Target, an amidoligase enzyme from Eubacteriales (possibly a single domain): MNELGWDKILESARKLEYYSHTSGTCGLHIHINRAALGESIEEQENTIGRIVYFFEKFWDKILRFSRRTESQANHWASRYGGNTENPKETLKSVKSSGLGRYTAVNLENTFTVELRIFRGTLRYKTFVATLQFVDKLCNDAIRLSDEEFQTMTWSDFVNSIKDMPELTEYLKIRGLEE

Starting design, a 63-residue minibinder: HPRIERVDLEPDVYILGFREPSPTRRELDILVILTARIETTDGVVIIIRSEAFTMTLEREPRQ

Predicted complex (target, then binder):
């Protein structure tokens, strides 16, 4: 069962919105089990470093993907603009920043890495595309070296996506193929 | 009688693991919790959380 009742969940959510006079901001928070990122704490930290490095390196692409406002982005980009030459230095900088739970990649949870940048969506295809993006990124961060992340272009990342049609279509719609 | 002023829907999605049960198949196990935050016209905030539910998103096998 590919949808696992997602359409019913979305219908219920839309029904709740019909009773509202206004709607607020809807966030999609994705928690990644740290134990899924490596067999040891050291491996997990190396993988997390690559994830935060990717977010800093491709920040403009991430904002376009997530459809977040520019004011929120300006806060994030300017505050993390320190040493981002490699995954290890980027992770050190993020940990020492003091911006914790307001970061796009929240590292304050004991058992998870929390991605907070994604805007919520009631569209099934957009939701699946977001999960496929995170799945792709995490798998690259697990398998590739720091050096491979340092030389990666956005085109390299996109061109390596396989068997994720919702993600591929979403990237096309957002103008993120290149 | 207070009325509903605002409803915010916030899904929290937990990726439990990245599994490759065979060379032709990859699975993404997730847990989803939906939270509805309801504000009334007199400023009361009501929070309703769904029970947690799980989904498995499968990639199609390679040919």
């Amino acid at each position: 069962m590919n949808e696992l009742g997602w359409d019913k969940i979305l219908e219920s959510a839309r029904k709740l919105e019909y009773y509202s006079h206004t709607s607020g901001t809807c966030g999609l928070h994705i928690h990644i089990n740290r134990a899924a990122l490596g067999e040891s704490i050291e491996e997990q930290e190396n993988t997390i470093g690559r994830i935060v490095y990717f977010f800093e390196k491709f920040w403009d692409k991430i904002l376009r993907f997530s459809r977040r406002t520019e004011s929120q982005a300006n806060h994030w980009a300017s505050r993390y603009g320190g040493n981002t030459e490699n995954p290890k230095e980027t992770l050190k900088s993020v940990k020492s920043s003091g911006l914790g739970r307001y970061t796009a990649v929240n590292l304050e949870n004991t058992f998870t890495v929390e991605l907070r940048i994604f805007r919520g969506t009631l569209r099934y295809k957009t939701f699946v595309a977001t999960l496929q993006f995170v799945d792709k990124l995490c798998n690259d961060a697990i398998r590739l070296s720091d050096e491979e992340f340092q030389t990666m272009t956005w085109s390299d990342f996109v061109n390596s996506i396989k068997d994720m049609p919702e993600l591929t279509e979403y990237l096309k719609i957002r103008g993120l193929e290149e | 009688h207070p009325r509903i002023e605002r409803v915010d829907l916030e899904p929290d999605v937990y990726i439990l693991g990245f599994r490759e049960p065979s060379p032709t198949r990859r699975e993404l196990d997730i847990l989803v919790i939906l939270t509805a935050r309801i504000e009334t016209t007199d400023g009361v905030v009501i929070i309703i959380r769904s029970e947690a539910f799980t989904m498995t998103l499968e990639r199609e096998p390679r040919q």

The site on the target included a strand running from T25 to N33, the loop before it, helical surfaces around W6 and D135, and a patch near D163. Every statement about binding here was inferred from predicted structures, and nothing was measured.

## Mutant 1: D12H

With D12H, in the binder's first strand, the predicted hold on the target tightened greatly. The starting design had no reliable placement, whereas the mutant settled with H12 against target H29 and H31, hydrogen bonding to the latter. A ring able both to pack and to hydrogen bond plausibly suited these histidines better than a short carboxylate. This became the working design.

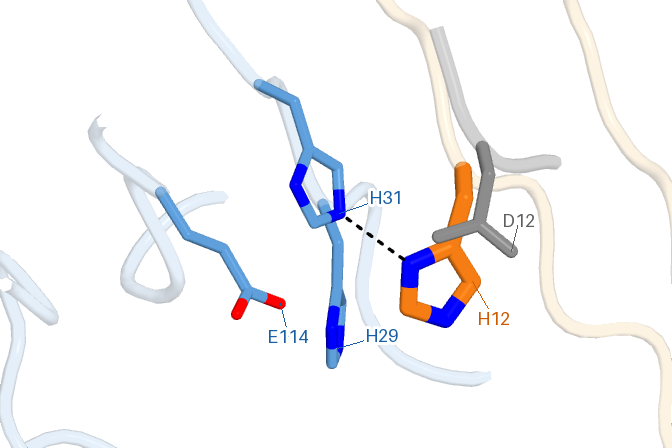
D12H, with the old side chain in gray, the new one in orange, and target H29, H31 and E114 in blue. Here and below, any dashes link polar atoms that lie close in one sampled model; a bond that most other predictions lack is treated as absent in the text.

## Mutant 2: P11L

The first-strand replacement P11L was predicted to be probably indistinguishable from the working design. Proline had rested against target T25 and L28. Leucine, which has the backbone NH that proline lacks, added a backbone hydrogen bond to target G27. Binder V7 lost backbone bonds to the target loop, perhaps offsetting that gain, and the replacement was not kept.

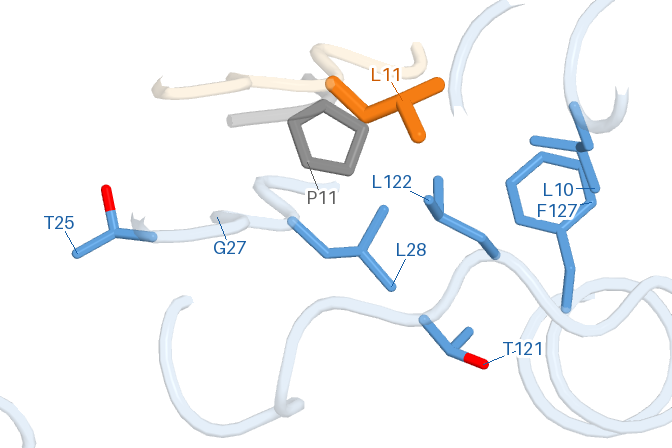
P11L near target T25, G27, L28 and F127.

## Mutant 3: E20R

Computed binding strength for E20R, in a binder loop, seemed far lower than for the working design. E20 had made no lasting contact, yet the mutant could no longer be placed reliably. The contacts did not explain this.

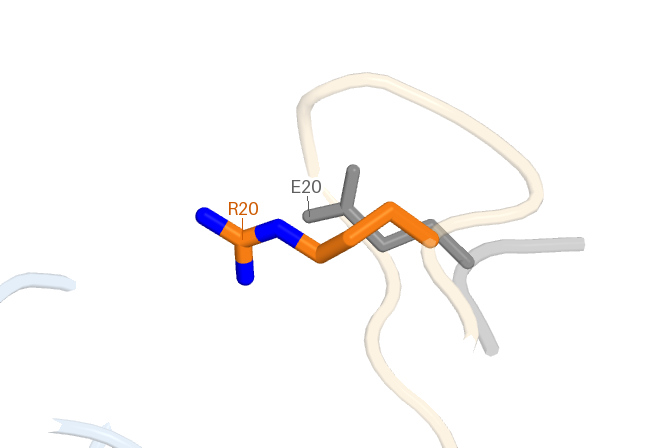
E20R, with no target residue near enough to draw.

## Mutant 4: L9Y and E51N

In the modelled complex, the L9Y/E51N mutant bound far less favorably than the working design and had no dependable pose. First-strand L9 had nestled against target A13, L16, E17 and T25, while third-strand E51 had touched target I9. Tyrosine may have been too bulky for the leucine's niche, but neither replacement was tested alone.

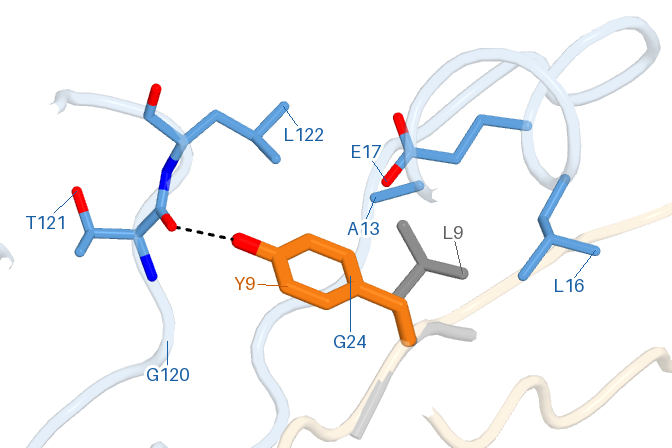
L9Y among target A13, L16, E17 and L122.

## Mutant 5: E20R, E39R and E60R

With E20R and E60R in loops and E39R in the second strand, the predicted hold loosened. None of these glutamates had steadily engaged the target. R60 formed a salt bridge with target E166, but binder E51 and M55 lost their packing on target I9 and L131, respectively. A new charge pair did not guarantee a better design.

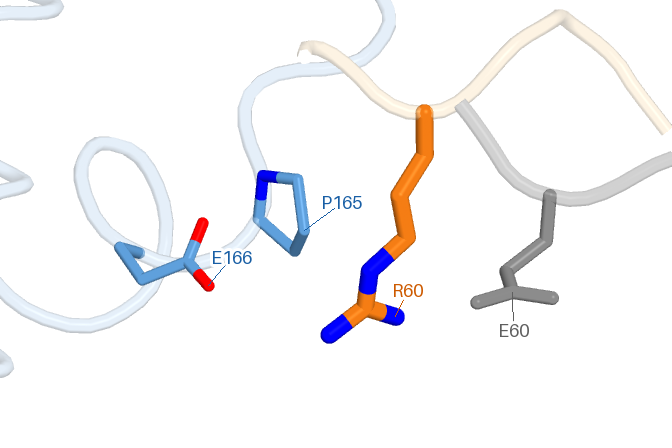
E60R near target P165 and E166, with the old binder laid onto the new pose.

## Mutant 6: I30M and M55E

Pairing I30M in the second strand with M55E in the third was predicted to make binding much looser, and left the placement uncertain. I30 had grazed target L131, and M55 had packed against it. A carboxylate beside that leucine was probably costly, although I30M may have contributed.

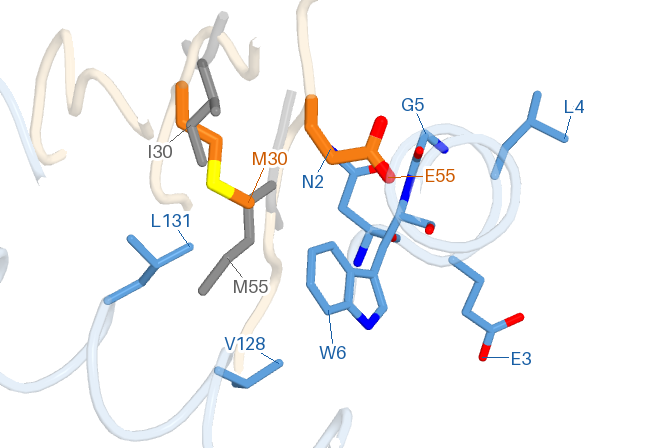
M55E and I30M laid onto the earlier pose, near target W6, V128 and L131.

## Mutant 7: P11A and F18L

Predicted binding for the first-strand pair P11A and F18L seemed weaker than for the working design. Alanine gained the backbone bond to target G27 but gave up proline's packing. F18 had lain against target A36, D135 and C138, and leucine no longer reached A36. Either loss of packing could have mattered.

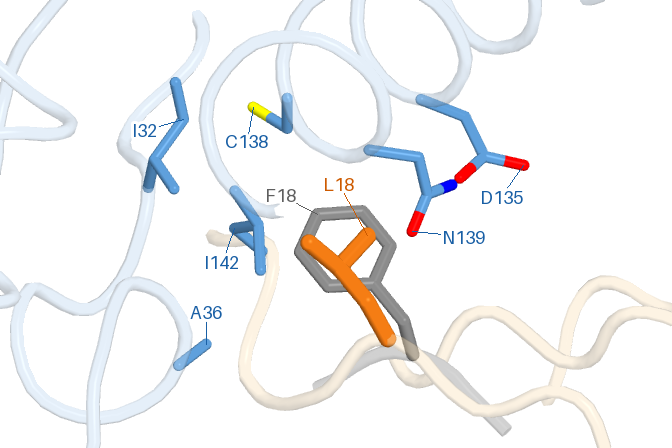
F18L beside target I32, A36, D135 and C138.

## Mutant 8: H12L, F18Y and A36V

In the models, the H12L/F18Y/A36V mutant bound far less favorably, with no trustworthy pose. Leucine could not reproduce H12's hydrogen bond to target H31, tyrosine added a hydroxyl to the ring that had met target C138, and valine enlarged a second-strand residue that had brushed target L16. Their effects could not be separated.

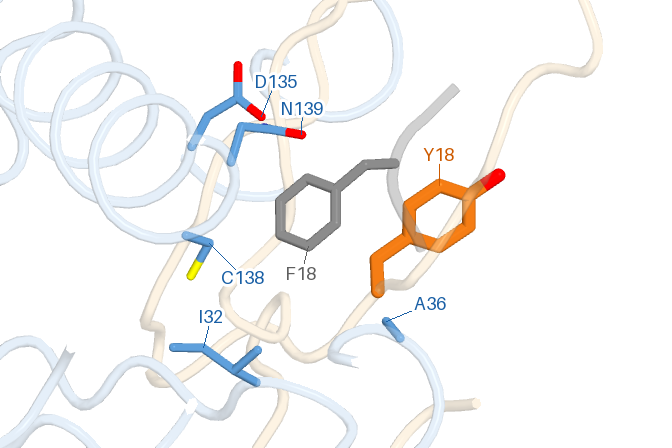
F18Y laid onto the earlier pose, beside target I32, A36, D135 and C138.

## Mutant 9: E10G, R26Q and L28M

With E10G, R26Q and L28M, the computed hold loosened greatly, and no clear placement emerged. E10 had packed against target C26, while second-strand R26 and L28 had both met target D135, the arginine through a salt bridge. Glycine may have destabilized the first strand, but any of the replacements could have been responsible.

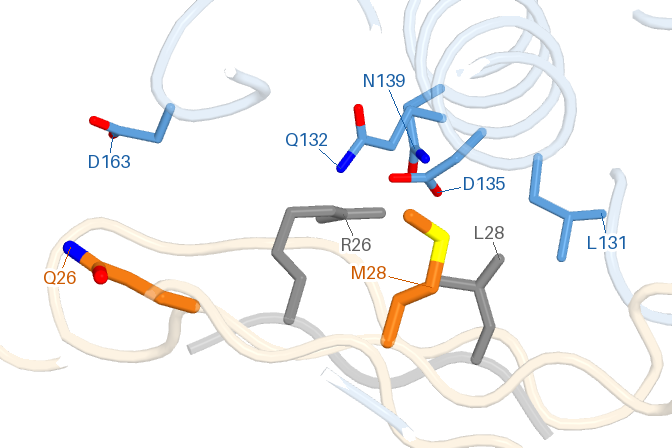
R26Q and L28M laid onto the earlier pose, near target L131, D135 and N139.

## Mutant 10: P11L and I30L

Combining P11L with I30L was predicted to give much tighter binding than the working design. L11 made backbone bonds to target G27 and H29 and now leaned on target F127. L30 exchanged isoleucine's glancing contact with target L131 for packing against target W6.

Since P11L alone had changed little, I30L made the difference in this background, perhaps because leucine's branching better fitted the hydrophobic surface. Whether it needed P11L was untested. Both joined D12H in the working design.

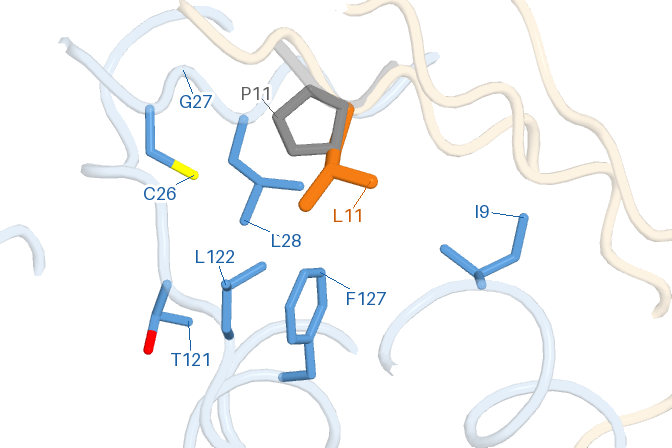
P11L near target I9, G27, L28 and F127.

## Mutant 11: E20R, E51Q and E60R

Modelled binding strength for E20R/E51Q/E60R seemed far lower than for the new working design. E51 had rested on target K8 and I9, whereas neither glutamine nor the new arginines found a steady partner. Binder R26 also lost its salt bridge to target D135, suggesting effects beyond the replaced positions.

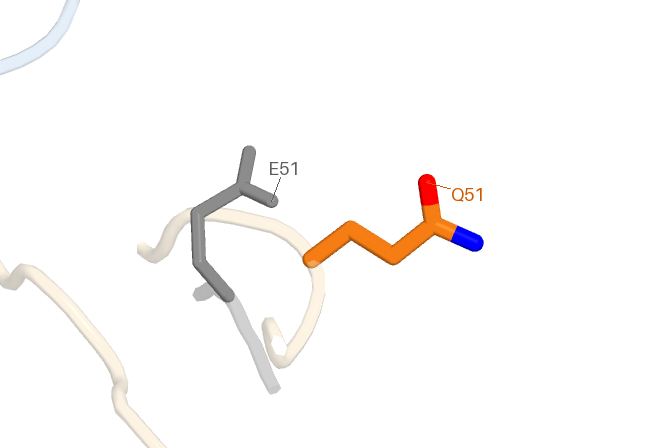
E51Q, with the old binder laid onto the new pose and no target residue near enough to draw.

## Mutant 12: E20R and E60R

In the predicted complex, the E20R/E60R mutant bound far less favorably than the working design. Neither loop position held the target before or after, and the bridge from binder R26 to target D135 again disappeared. A large loss therefore did not require E51Q. Repulsion between binder R20 and R26 was one possible cause.

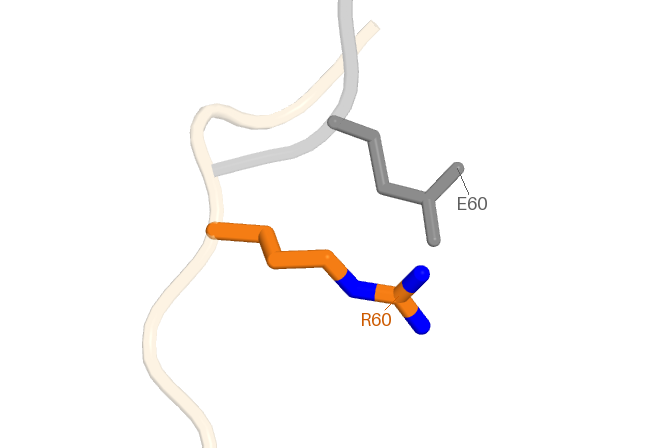
E60R, with the old binder laid onto the new pose and no target residue within drawing range.

## Mutant 13: D8E, L16M and F53L

With D8E and L16M in the first strand and F53L in the third, the expected hold loosened sharply. D8 had hydrogen bonded to target T25, which the longer glutamate only skimmed. Leucine lost F53's packing on target G5 and W6. M16 kept a backbone bond to target N33 and added packing there, apparently too little to compensate.

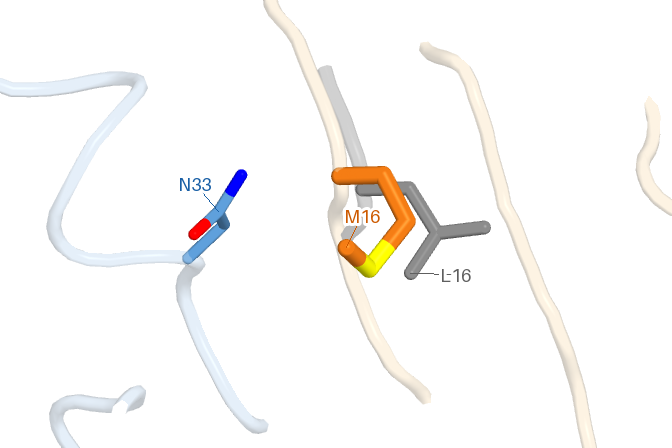
L16M beside target N33.

## Mutant 14: E51Q and E60R

The E51Q/E60R mutant was predicted to be probably looser than the working design. Q51 again lost contact with target K8 and I9, perhaps because glutamate's charge had favored lying near the lysine. R60 merely brushed target D163 and P165. The setback was smaller than in mutant 11, pointing to an added cost of E20R there.

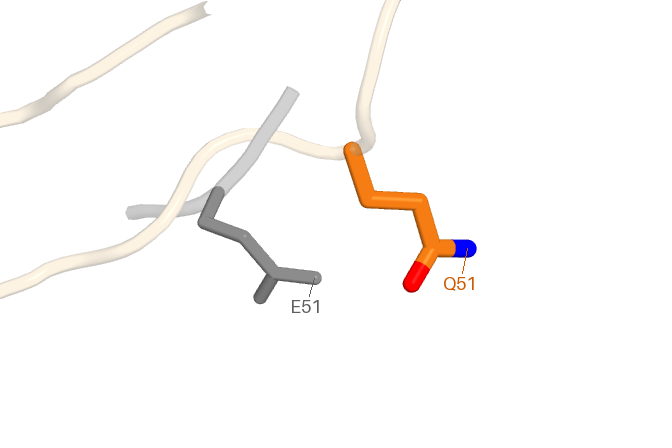
E51Q, with the old binder overlaid on the new pose and no target residue close enough to show.

## Mutant 15: F18I and E20R

Computed binding for F18I/E20R seemed far weaker than for the working design. F18 had filled a patch formed by target I32, A36, D135 and C138, whereas isoleucine and R20 made only glancing contacts around D135. Losing the broad ring plausibly hurt, though E20R confounded the comparison.

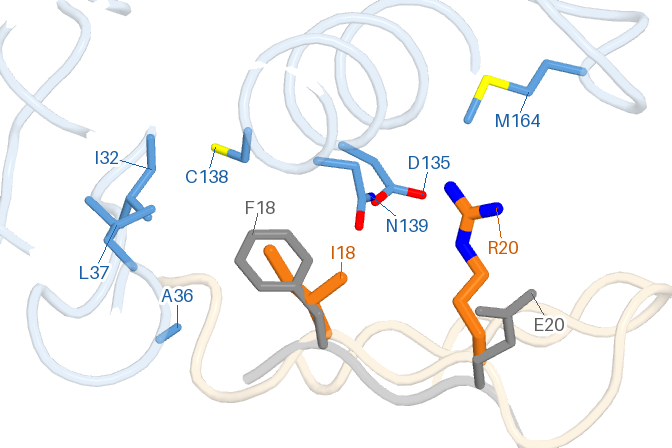
F18I and E20R near target I32, A36, D135, C138 and N139.

## Mutant 16: D8E, R26K and L34Y

In the models, the D8E/R26K/L34Y mutant bound far less favorably. E8 again lacked aspartate's hydrogen bonds to target T25, and lysine failed to keep the bridge to target D135 despite its charge. In the second strand, L34 had touched target A13; tyrosine instead met target I9 and hydrogen bonded to target S12. Binder I4 and E5 also lost backbone bonds to the target loop, leaving no single clear cause.

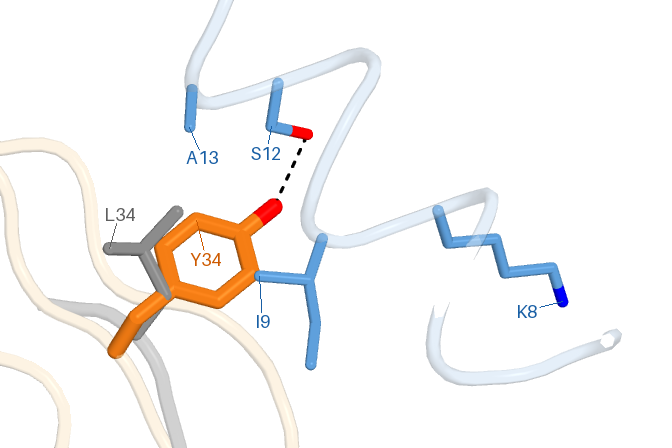
L34Y beside target K8, I9, S12 and A13.

## Mutant 17: I15N, L57Q and R59V

With I15N, L57Q and R59V, the predicted hold loosened greatly and the pose became unreliable. First-strand I15 had packed against target I30 and V134, third-strand L57 against target Q132, and loop residue R59 against target D163. Polar asparagine seemed poorly suited to I15's hydrophobic neighbors, but its effect was not isolated.

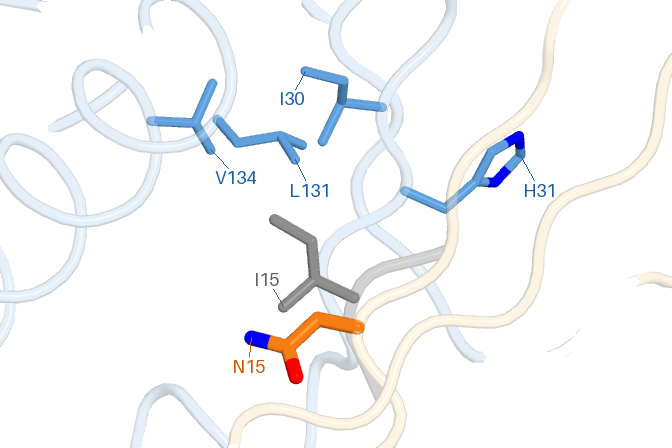
I15N among target I30, H31, L131 and V134.

## Mutant 18: E20R, R26S and E60R

The E20R/R26S/E60R mutant was predicted to be probably tighter than the working design. Serine replaced the salt bridge to target D135 with a hydrogen bond, and R20 lightly touched target D135 and N139. R60 formed a backbone bond with target D163 and rested on target P165, while binder R59 gained contacts with target S160 and M164.

Only R26S distinguished this from mutant 12, so it turned a large loss into a gain in this background. A small neutral residue may have relieved crowding among positive charges. All three replacements were kept.

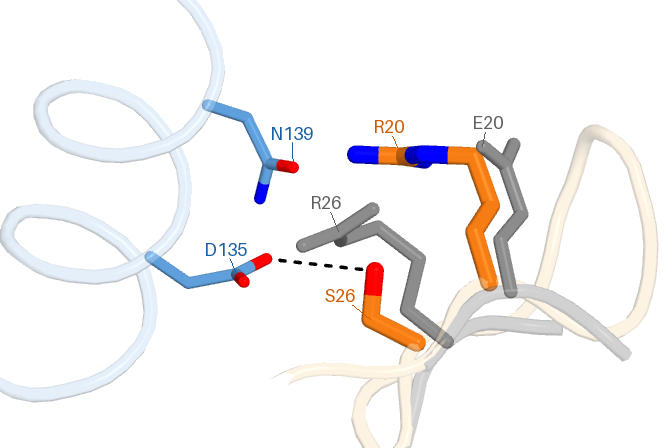
R26S and E20R beside target D135 and N139.

## What the target favored

The best design was mutant 18, which carried P11L, D12H, E20R, R26S, I30L and E60R and was predicted to bind far better than the start.

Final sequence: HPRIERVDLELHVYILGFRRPSPTRSELDLLVILTARIETTDGVVIIIRSEAFTMTLERRPRQ

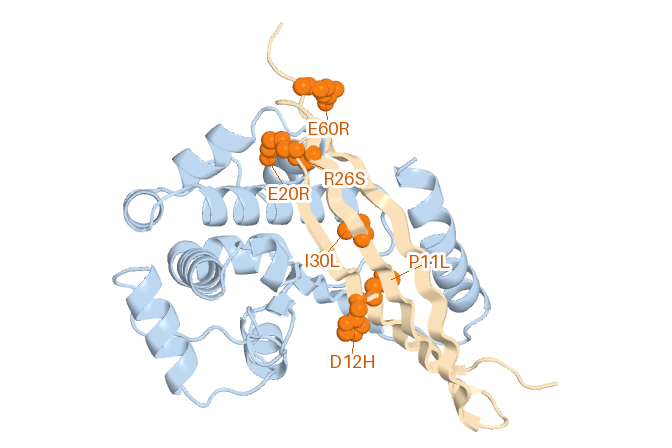
The final complex, with the target in pale blue, the binder in pale orange and side chains that differ from the start as orange spheres.

The predictions favored a binder whose first strand paired with target T25 to N33 through the backbones of positions 9, 11, 13 and 15. Along that binder strand, the clearest preference was for histidine at 12, facing the target's histidines. Combined replacements also suggested keeping a short aspartate at 8, aliphatic side chains at 9 and 15, and phenylalanine at 18.

Against the target's helices, the models favored leucines at binder positions 11 and 30 together, with E51, aromatic F53 and hydrophobic M55 retained. Mutants that shrank the aromatic residues or put polar groups at hydrophobic contacts fared worse, though always alongside other replacements. The predictions also argued against simply adding positive charge near target D135 and D163: arginines at binder positions 20 and 60 were favored only when serine replaced the arginine at 26.